# Editing a minibinder against an initiator NS1 family protein

The target was an initiator NS1 family protein from Rhodopirellula sp. JC737, or possibly one domain of it.

Target sequence: MPAEATDALRNGSAFELLSLDPSYLDAEQRPNDFHNWNTLGATPVSRDDRTKIAELLIASVPENPGAIAACFNPRHGIRVVHDNQQFDFVICFECLQIYWYIDDEKQPTILTSGSPLPAFNGILRGASIPLADPA

Starting binder sequence: RTWRQRVGPDETSIVEIARDLKIRVYMNERGNWVLHVLGPNDVIQVDLEIEKDEVEARYIIFAHQNGRDYTLDVTFRRDGDILNVTVEEQ

Folding the sequences together gives this model.
């Protein structure tokens, strides 16, 4: 994982976890919520829970052996503020891709594994936030 | 099947694997090589950037198009200003 992304996930403020809807819609039906993905809900995350999912996500990157699915069906997002910049992560555990943005400028794609998925969903369910349909 | 391409810094390579499944390679304004996997209507389904100091990279790309599964072994090898791209269907 790039050092800037690691630093933001570990040390940023205003950390939010988002549930995204990857449903295939025409561009007219897809509002500009979170980098063009509909948001089903968002929650602030406790200090212990954000540390858990941040470290799981960081550790999941070296687990990827160069494998990618040619899809993009993101179901999770992270927003965090670090060094007066907004860091946004659009995460597709199905396709093993993370699109991420610094102040809305897209950065090079990060490859990940699906291993953090249960912890992300556990936090969202605990906050009574709907999840998109599974793959 | 195997596709082999030599891509120069001012060129864009497009390899059509199947209907609605293409691999596009070009050099961006930062001098980094970009690989796209394009789906229907040229929607970007994979967006990879290879940094200047990477001499070689290898990816396994899984795609599903037209009711068929594809496994693509994609290898990059930098040779000066030229990128050698090999795509092998498994």
């Amino acid at each position: 994982m790039p050092a800037e992304a690691t630093d933001a996930l570990r040390n940023g403020s205003a950390f939010e976890l988002l549930s995204l809807d990857p449903s295939y819609l025409d561009a007219e039906q897809r509002p500009n919520d979170f980098h063009n993905w509909n948001t089903l809900g968002a929650t602030p995350v406790s200090r212990d829970d954000r540390t858990k999912i941040a470290e799981l996500l960081i550790a999941s990157v070296p687990e990827n052996p160069g494998a990618i699915a040619a899809c993009f069906n993101p179901r999770h997002g992270i927003r965090v503020v670090h060094d007066n910049q907004q860091f946004d992560f659009v995460i597709c555990f199905e396709c093993l891709q993370i699109y991420w943005y610094i102040d809305d400028e897209k950065q090079p794609t990060i490859l990940t594994s699906g291993s953090p998925l249960p912890a992300f969903n556990g936090i969202l369910r605990g906050a009574s936030i709907p999840l998109a349909d599974p793959a | 099947r195997t596709w082999r391409q030599r891509v120069g810094p001012d060129e864009t390579s497009i390899v059509e694997i199947a209907r609605d499944l293409k691999i596009r390679v070009y050099m961006n304004e930062r001098g980094n090589w970009v690989l796209h996997v394009l789906g229907p209507n040229d929607v970007i389904q994979v967006d990879l950037e290879i940094e200047k100091d990477e001499v070689e990279a290898r990816y396994i790309i899984f795609a599903h198009q037209n009711g068929r599964d594809y496994t693509l072994d994609v290898t990059f090898r930098r040779d000066g200003d030229i990128l050698n791209v090999t795509v092998e269907e498994q």

Nothing was measured in a laboratory: every structure and outcome was a computed prediction.

1. The starting binder was the first reference for comparison, and received p.Tyr59Ile, p.Ile60Phe and p.Ile61Thr in strand 6. Tyr59 had rested against target Gly66, Ile68 and Leu111, Ile60 had formed backbone hydrogen bonds with target Gly66 and Ile68, and Ile61 had grazed target Ile68 and Ala70. In the prediction, the edits seemed to hurt binding badly. No reliable binding position emerged, perhaps because isoleucine could not cover the nonpolar patch beneath the tyrosine ring.

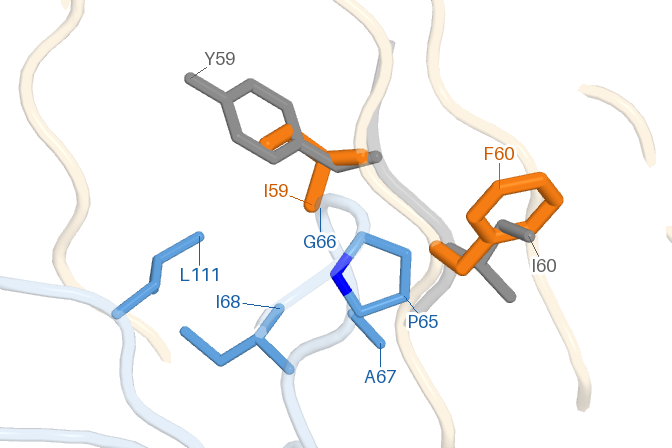
Edits p.Ile60Phe and p.Tyr59Ile, with old side chains gray, new ones orange, and target residues, including Gly66, Ile68 and Leu111, blue. In every panel, a dashed line is a polar contact in that particular model; the text counts only contacts that most of the models share.

2. This variant combined p.Val46Ile in strand 5 with p.Tyr59Val, p.Ile60Val and p.Ile61Val. Val46 had contacted target Ile68 and Ala70, and the other three had also met Ile68. The predicted interaction with the target suffered greatly. The binder could not be placed with confidence. Valine suits strands, but may have been too small to replace Tyr59.

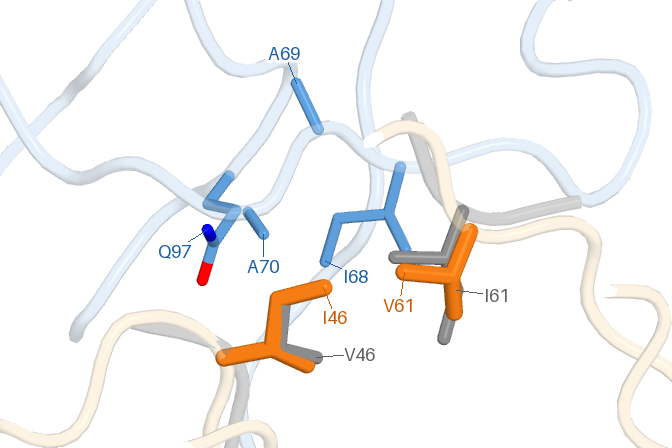
Edits p.Val46Ile and p.Ile61Val beside target Ile68, Ala70 and Gln97.

3. The edits were p.Asp47Asn and p.Glu49Lys in strand 5, with p.Arg58Leu and p.Phe62His in strand 6. Asp47 had formed a salt bridge with target Lys106, Glu49 had leaned on target Pro108, Arg58 had brushed target Gly66, and the Phe62 backbone had paired with target Ile68 and Ala70. The computed change in binding was a large decrease. The complex was uncertain, but removing two acids and adding a lysine plausibly disfavored the approach to target Lys106.

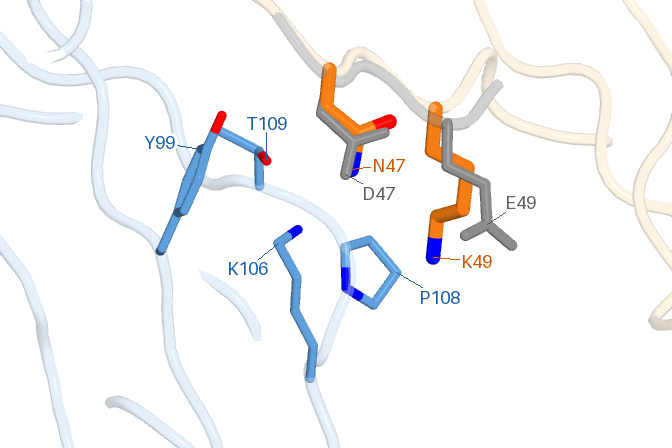
Edits p.Asp47Asn and p.Glu49Lys, overlaid on the reference pose, near target Lys106 and Pro108.

4. Next came p.Val46Tyr, p.Asp47Asn and p.Ala63Tyr. Val46 had sat against target Ile68 and Ala70, Asp47 had paired with target Lys106, and Ala63 in strand 6 had just reached target Ala70. The edits appeared to harm modelled binding severely. No dependable pose remained, which could reflect crowding by two bulky rings, the lost charge, or both.

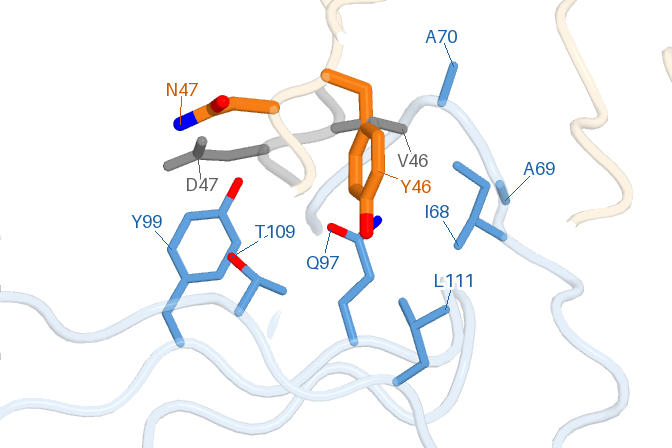
Edits p.Val46Tyr and p.Asp47Asn with target Ile68, Ala70, Gln97 and Tyr99.

5. Strand 6 received p.Arg58Ile, p.Phe62Ala and p.Ala63Leu. Arg58 and Ala63 had lightly touched target Gly66 and Ala70, respectively, while Phe62 had bonded to the backbone of target Ile68 and Ala70. The modelled interaction suffered heavily. Ala62 kept those bonds, Leu63 settled against target Ala70, and Ile61 against target Ile68, so the contacts did not explain the loss. The phenylalanine ring may have supported the binder's own fold.

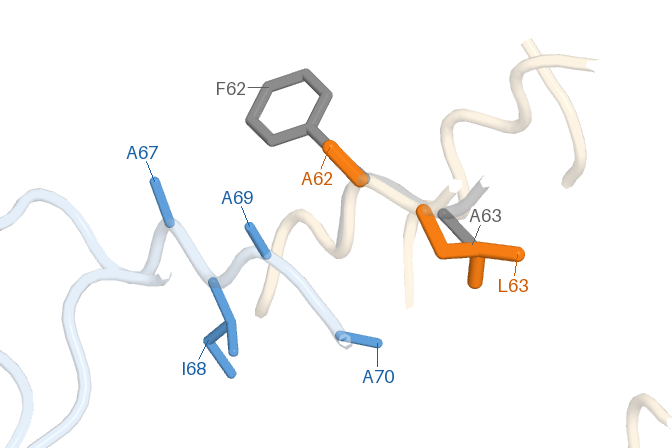
Edits p.Phe62Ala and p.Ala63Leu along target Ala67 to Ala70.

6. This variant carried p.Asp47Ser, p.Ile60Leu and p.Ile61Leu. Asp47 had engaged target Lys106 and Thr109, Ile60 had paired with target Gly66 and Ile68, and Ile61 had skimmed target Ile68 and Ala70. Predicted binding showed a large decrease. The backbone bonds survived and Leu61 made fuller contact, but Ser47 formed no salt bridge. That loss was a plausible cause, as was leucine's weaker preference for strands.

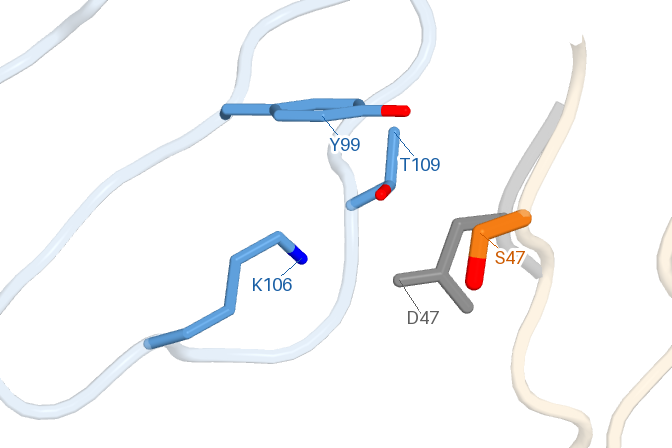
Edit p.Asp47Ser facing target Tyr99, Lys106 and Thr109.

7. The edits were p.Arg4Tyr in strand 1, p.Val43Ile in strand 5, and p.Ile60Thr and p.Gln65Val in strand 6. Only Ile60 had steadily contacted the target, through backbone bonds to Gly66 and Ile68. The set seemed to help predicted binding, and this variant became the reference. Thr60 kept those bonds, Gln45 gained a hydrogen bond to the backbone of target Phe72, and Asp47 gained a backbone hydrogen bond with target Gln97. All four new residues favor strands and may have steadied the sheet, though none could be credited alone.

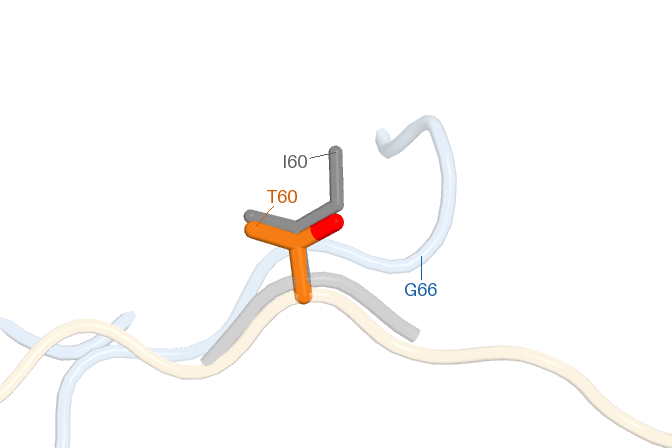
Edit p.Ile60Thr next to target Gly66.

8. The new reference received p.Gln45Arg, p.Asp47Glu, p.Glu49Gly and p.Phe62Ile. In strand 5, Gln45 had met target Ala70, Phe72 and Gln97, Asp47 target Gln97, Tyr99, Lys106 and Thr109, and Glu49 target Pro108. Phe62 had paired with target Ile68 and Ala70. The computed interaction suffered greatly, and the binder found no trustworthy position. Longer side chains might have disrupted the polar contacts, while glycine could have loosened the strand.

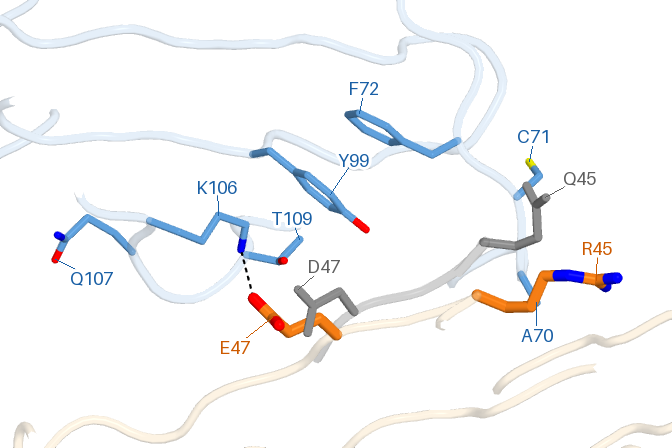
Edits p.Gln45Arg and p.Asp47Glu with target Ala70, Phe72, Tyr99 and Lys106.

9. Here p.Arg30Ala in a loop joined p.Gln45Phe and p.Leu48Tyr in strand 5. Arg30 had grazed target Glu105, Lys106 and Pro108, Gln45 had bonded to target Phe72 and Gln97, and Leu48 had covered target Ile68 and Leu111. The expected change in binding was a steep decrease. Ala30 made no steady contact, Phe45 kept only target Ala70, and Tyr48 only target Leu111, while Asp47 lost target Gln97 and Tyr99. Phenylalanine lacks glutamine's hydrogen-bonding amide, and the two rings may also have displaced strand 5.

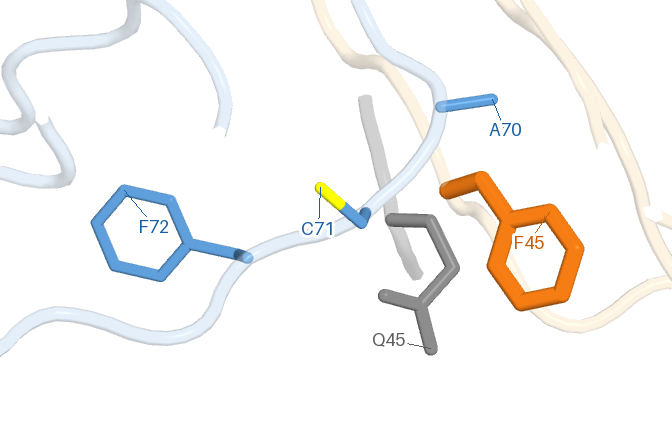
Edit p.Gln45Phe beside target Ala70, Cys71 and Phe72.

10. This variant combined p.Glu49Met, p.Thr60Asp and p.Ile61Ala. Glu49 had contacted target Pro108, Thr60 had paired with target Gly66 and Ile68, and Ile61 had brushed target Ile68 and Ala70. The edits seemed to hurt computed binding badly. The pose was unreliable, possibly because aspartate and alanine hold a strand less well than the β-branched residues they replaced.

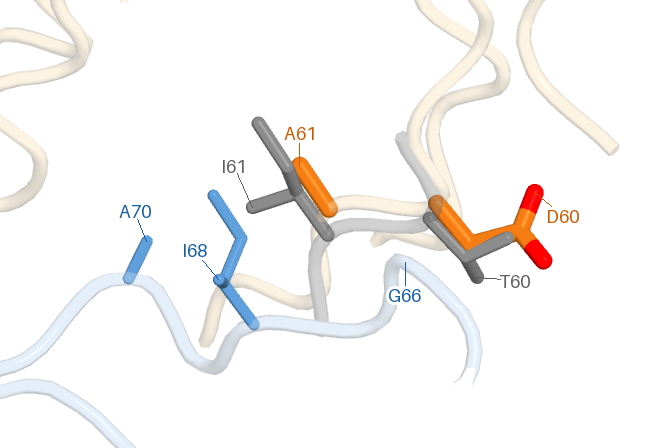
Edits p.Thr60Asp and p.Ile61Ala near target Gly66, Ile68 and Ala70.

11. The edits were p.Arg30Tyr, p.Asp47Arg, p.Tyr59Thr and p.Thr60Phe. Arg30 had skimmed target Lys106, the salt-bridge partner of Asp47, while Tyr59 and Thr60 had engaged target Gly66 and Ile68. The predicted interaction suffered severely, leaving no convincing arrangement of the chains. Arg47 may have repelled the target lysine, and threonine offered much less packing surface than Tyr59.

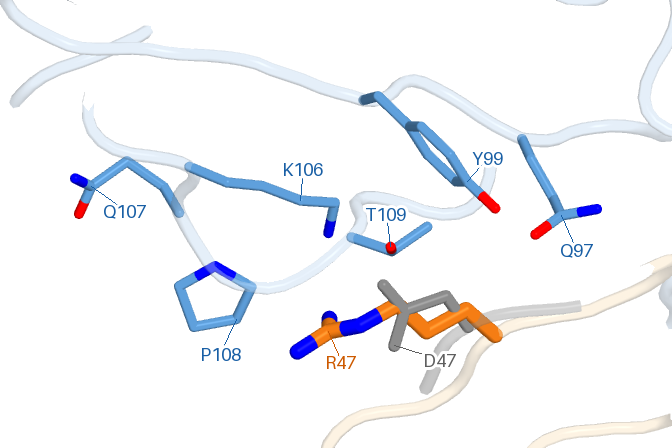
Edit p.Asp47Arg, overlaid on the reference pose, near target Tyr99, Lys106 and Thr109.

12. Next were p.Val46Ser, p.Arg58Asn, p.Tyr59Thr and p.Ile61Trp. Val46 and Tyr59 had both pressed against target Ile68, whereas Arg58 had only grazed target Gly66, and Ile61 target Ile68 and Ala70. Modelled binding showed a large decrease. New contacts could not be assigned reliably, but the small polar replacements probably removed nonpolar cover from target Ile68, and tryptophan may have been too bulky.

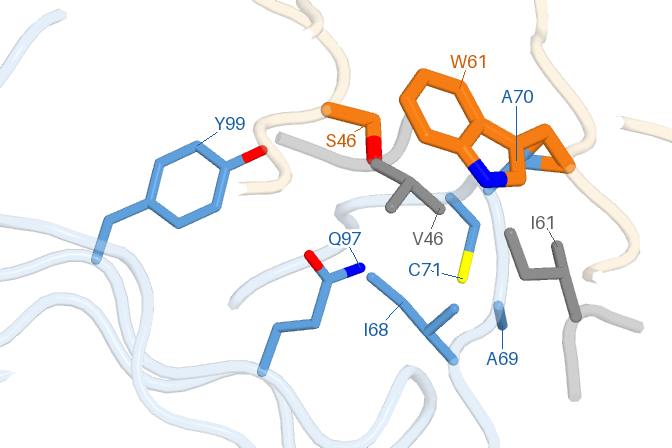
Edits p.Val46Ser and p.Ile61Trp with target Ile68, Ala70 and Gln97.

13. This variant carried p.Leu48Ala, p.Glu49Leu, p.Tyr59Leu and p.Phe62Leu. Leu48 and Tyr59 had shared target Ile68 and Leu111, Glu49 had met target Pro108, and Phe62 had paired with target Ile68 and Ala70. The edits appeared to damage predicted binding greatly. Leu49 and Leu62 preserved the earlier contacts, and Leu59 and Thr60 reached target Ala67, but neither Ala48 nor Leu59 reached target Leu111. Val37 also left target Ala70, and the bonds from Gln45 to target Phe72 and Asp47 to target Gln97 disappeared. Smaller side chains may have let the binder shift.

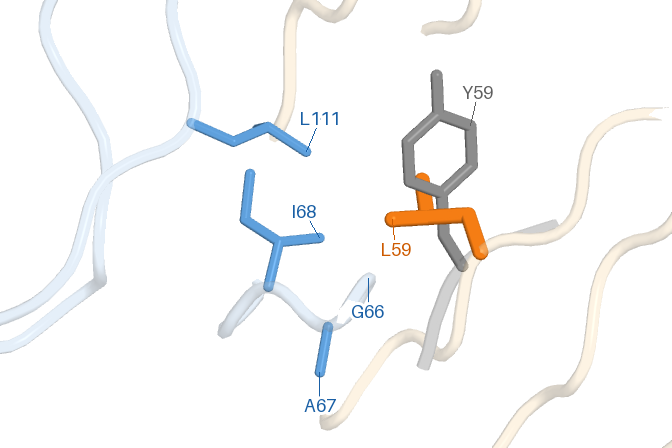
Edit p.Tyr59Leu beside target Gly66, Ala67, Ile68 and Leu111.

14. The edits were p.Gln5Arg in strand 1, p.Ile50Phe in strand 5 and p.Phe76Val in strand 7. None of the old residues had steadily touched the target. The predicted interaction benefited, and this variant became the reference. The new residues made no steady contact either, although Val46 now also lay against target Gln97. Repacking within the binder might have adjusted strand 5, but the contribution of each edit remained unknown.

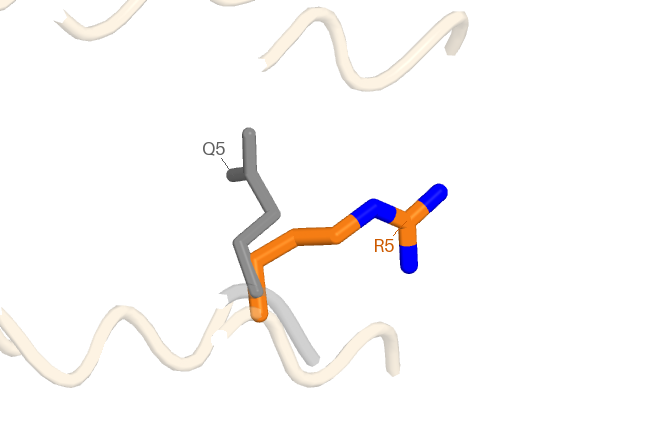
Edit p.Gln5Arg, with no target residue close enough to draw.

15. That reference received p.Gln45Ser, p.Val46Ile, p.Ile61Leu and p.Phe62Tyr. Gln45 had contacted target Ala70, Cys71, Phe72 and Gln97, and the other three had met target Ile68 and Ala70. The computed change in binding was a large decrease. Ser45 made only a backbone bond with target Tyr99, Ile46 exchanged target Ala70 for Thr109, Leu61 rested on target Ile68, and Tyr62 kept the backbone pairing. Val37 lost target Ala70, and Asp47 lost target Gln97 and Tyr99, suggesting that strand 5 had slipped.

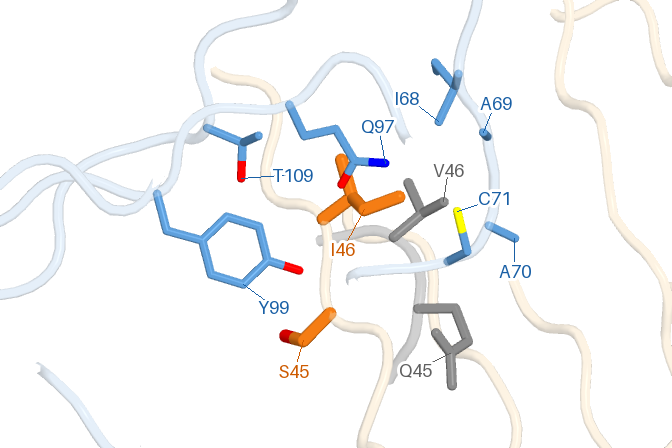
Edits p.Val46Ile and p.Gln45Ser among target Ile68, Ala70, Gln97, Tyr99 and Thr109.

16. This variant combined p.Glu29Pro in a loop with p.Asp73Leu and p.Thr75Ser in strand 7, all at positions without steady target contact. The edits seemed to matter little for predicted binding, and the reference was retained. The replacements also stayed clear of the target, which probably explained the tolerance.

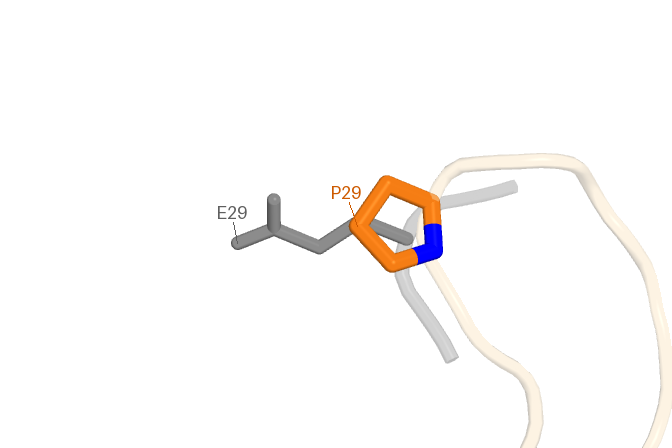
Edit p.Glu29Pro, with no target residue near enough to show.

17. The edits were p.Val37Ala in strand 4, p.Asp47Asn, p.Glu49Met and p.Ile61Ala. Val37 had rested on target Ala70, Asp47 had bridged to target Lys106, Glu49 had met target Pro108, and Ile61 had grazed target Ile68 and Ala70. The modelled interaction suffered greatly. No pose was dependable, perhaps because the edits removed both negative charge near target Lys106 and nonpolar bulk around target Ala70.

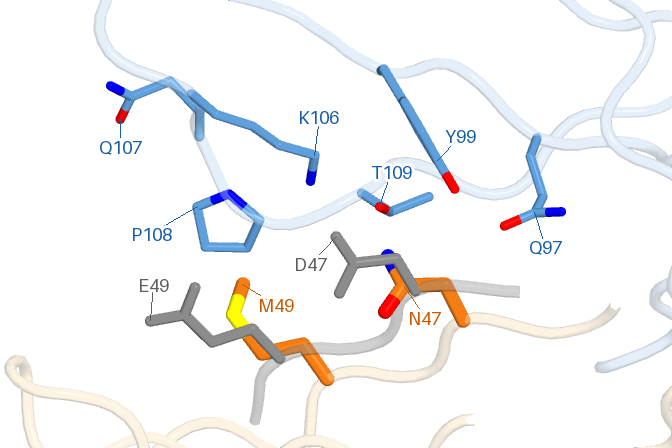
Edits p.Asp47Asn and p.Glu49Met, overlaid on the reference pose, near target Tyr99, Lys106 and Pro108.

The best design overall was variant 14, which carried p.Arg4Tyr, p.Val43Ile, p.Ile60Thr and p.Gln65Val from variant 7, together with p.Gln5Arg, p.Ile50Phe and p.Phe76Val. Its predicted binding was far better than that of the starting binder, and its interface was modelled with confidence.

Final binder sequence: RTWYRRVGPDETSIVEIARDLKIRVYMNERGNWVLHVLGPNDIIQVDLEFEKDEVEARYTIFAHVNGRDYTLDVTVRRDGDILNVTVEEQ

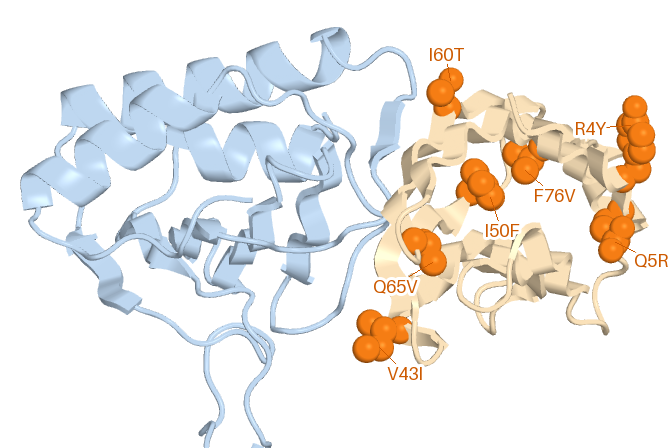
The final complex, with the target pale blue, the binder pale orange, and side chains that differ from the start as orange spheres.

The predictions favored a binder that met this target mainly through strands 5 and 6. In strand 6, Thr60 and Phe62 paired their backbones with target Gly66, Ile68 and Ala70, a role suited to strand-forming residues. Nonpolar cover came from compact valines at binder positions 37 and 46 against target Ala70, leucine at 48 against target Ile68, and the large Tyr59 ring across target Gly66, Ile68 and Leu111. The preferred polar residues were Gln45, bonding to target Phe72 and Gln97, and the short, acidic Asp47 opposite target Lys106, with Glu49 beside target Pro108.

The predictions disfavored every variant that replaced binder Gln45, Val46, Asp47 or Phe62, or shrank Tyr59, even when backbone pairing survived. Every variant replacing Ile61 also fared poorly, despite that residue's slight contact. Because edits always came in groups, these preferences remained inferences. The gains in predicted binding came from keeping the contacting side chains while changing position 60 and strand residues outside the interface.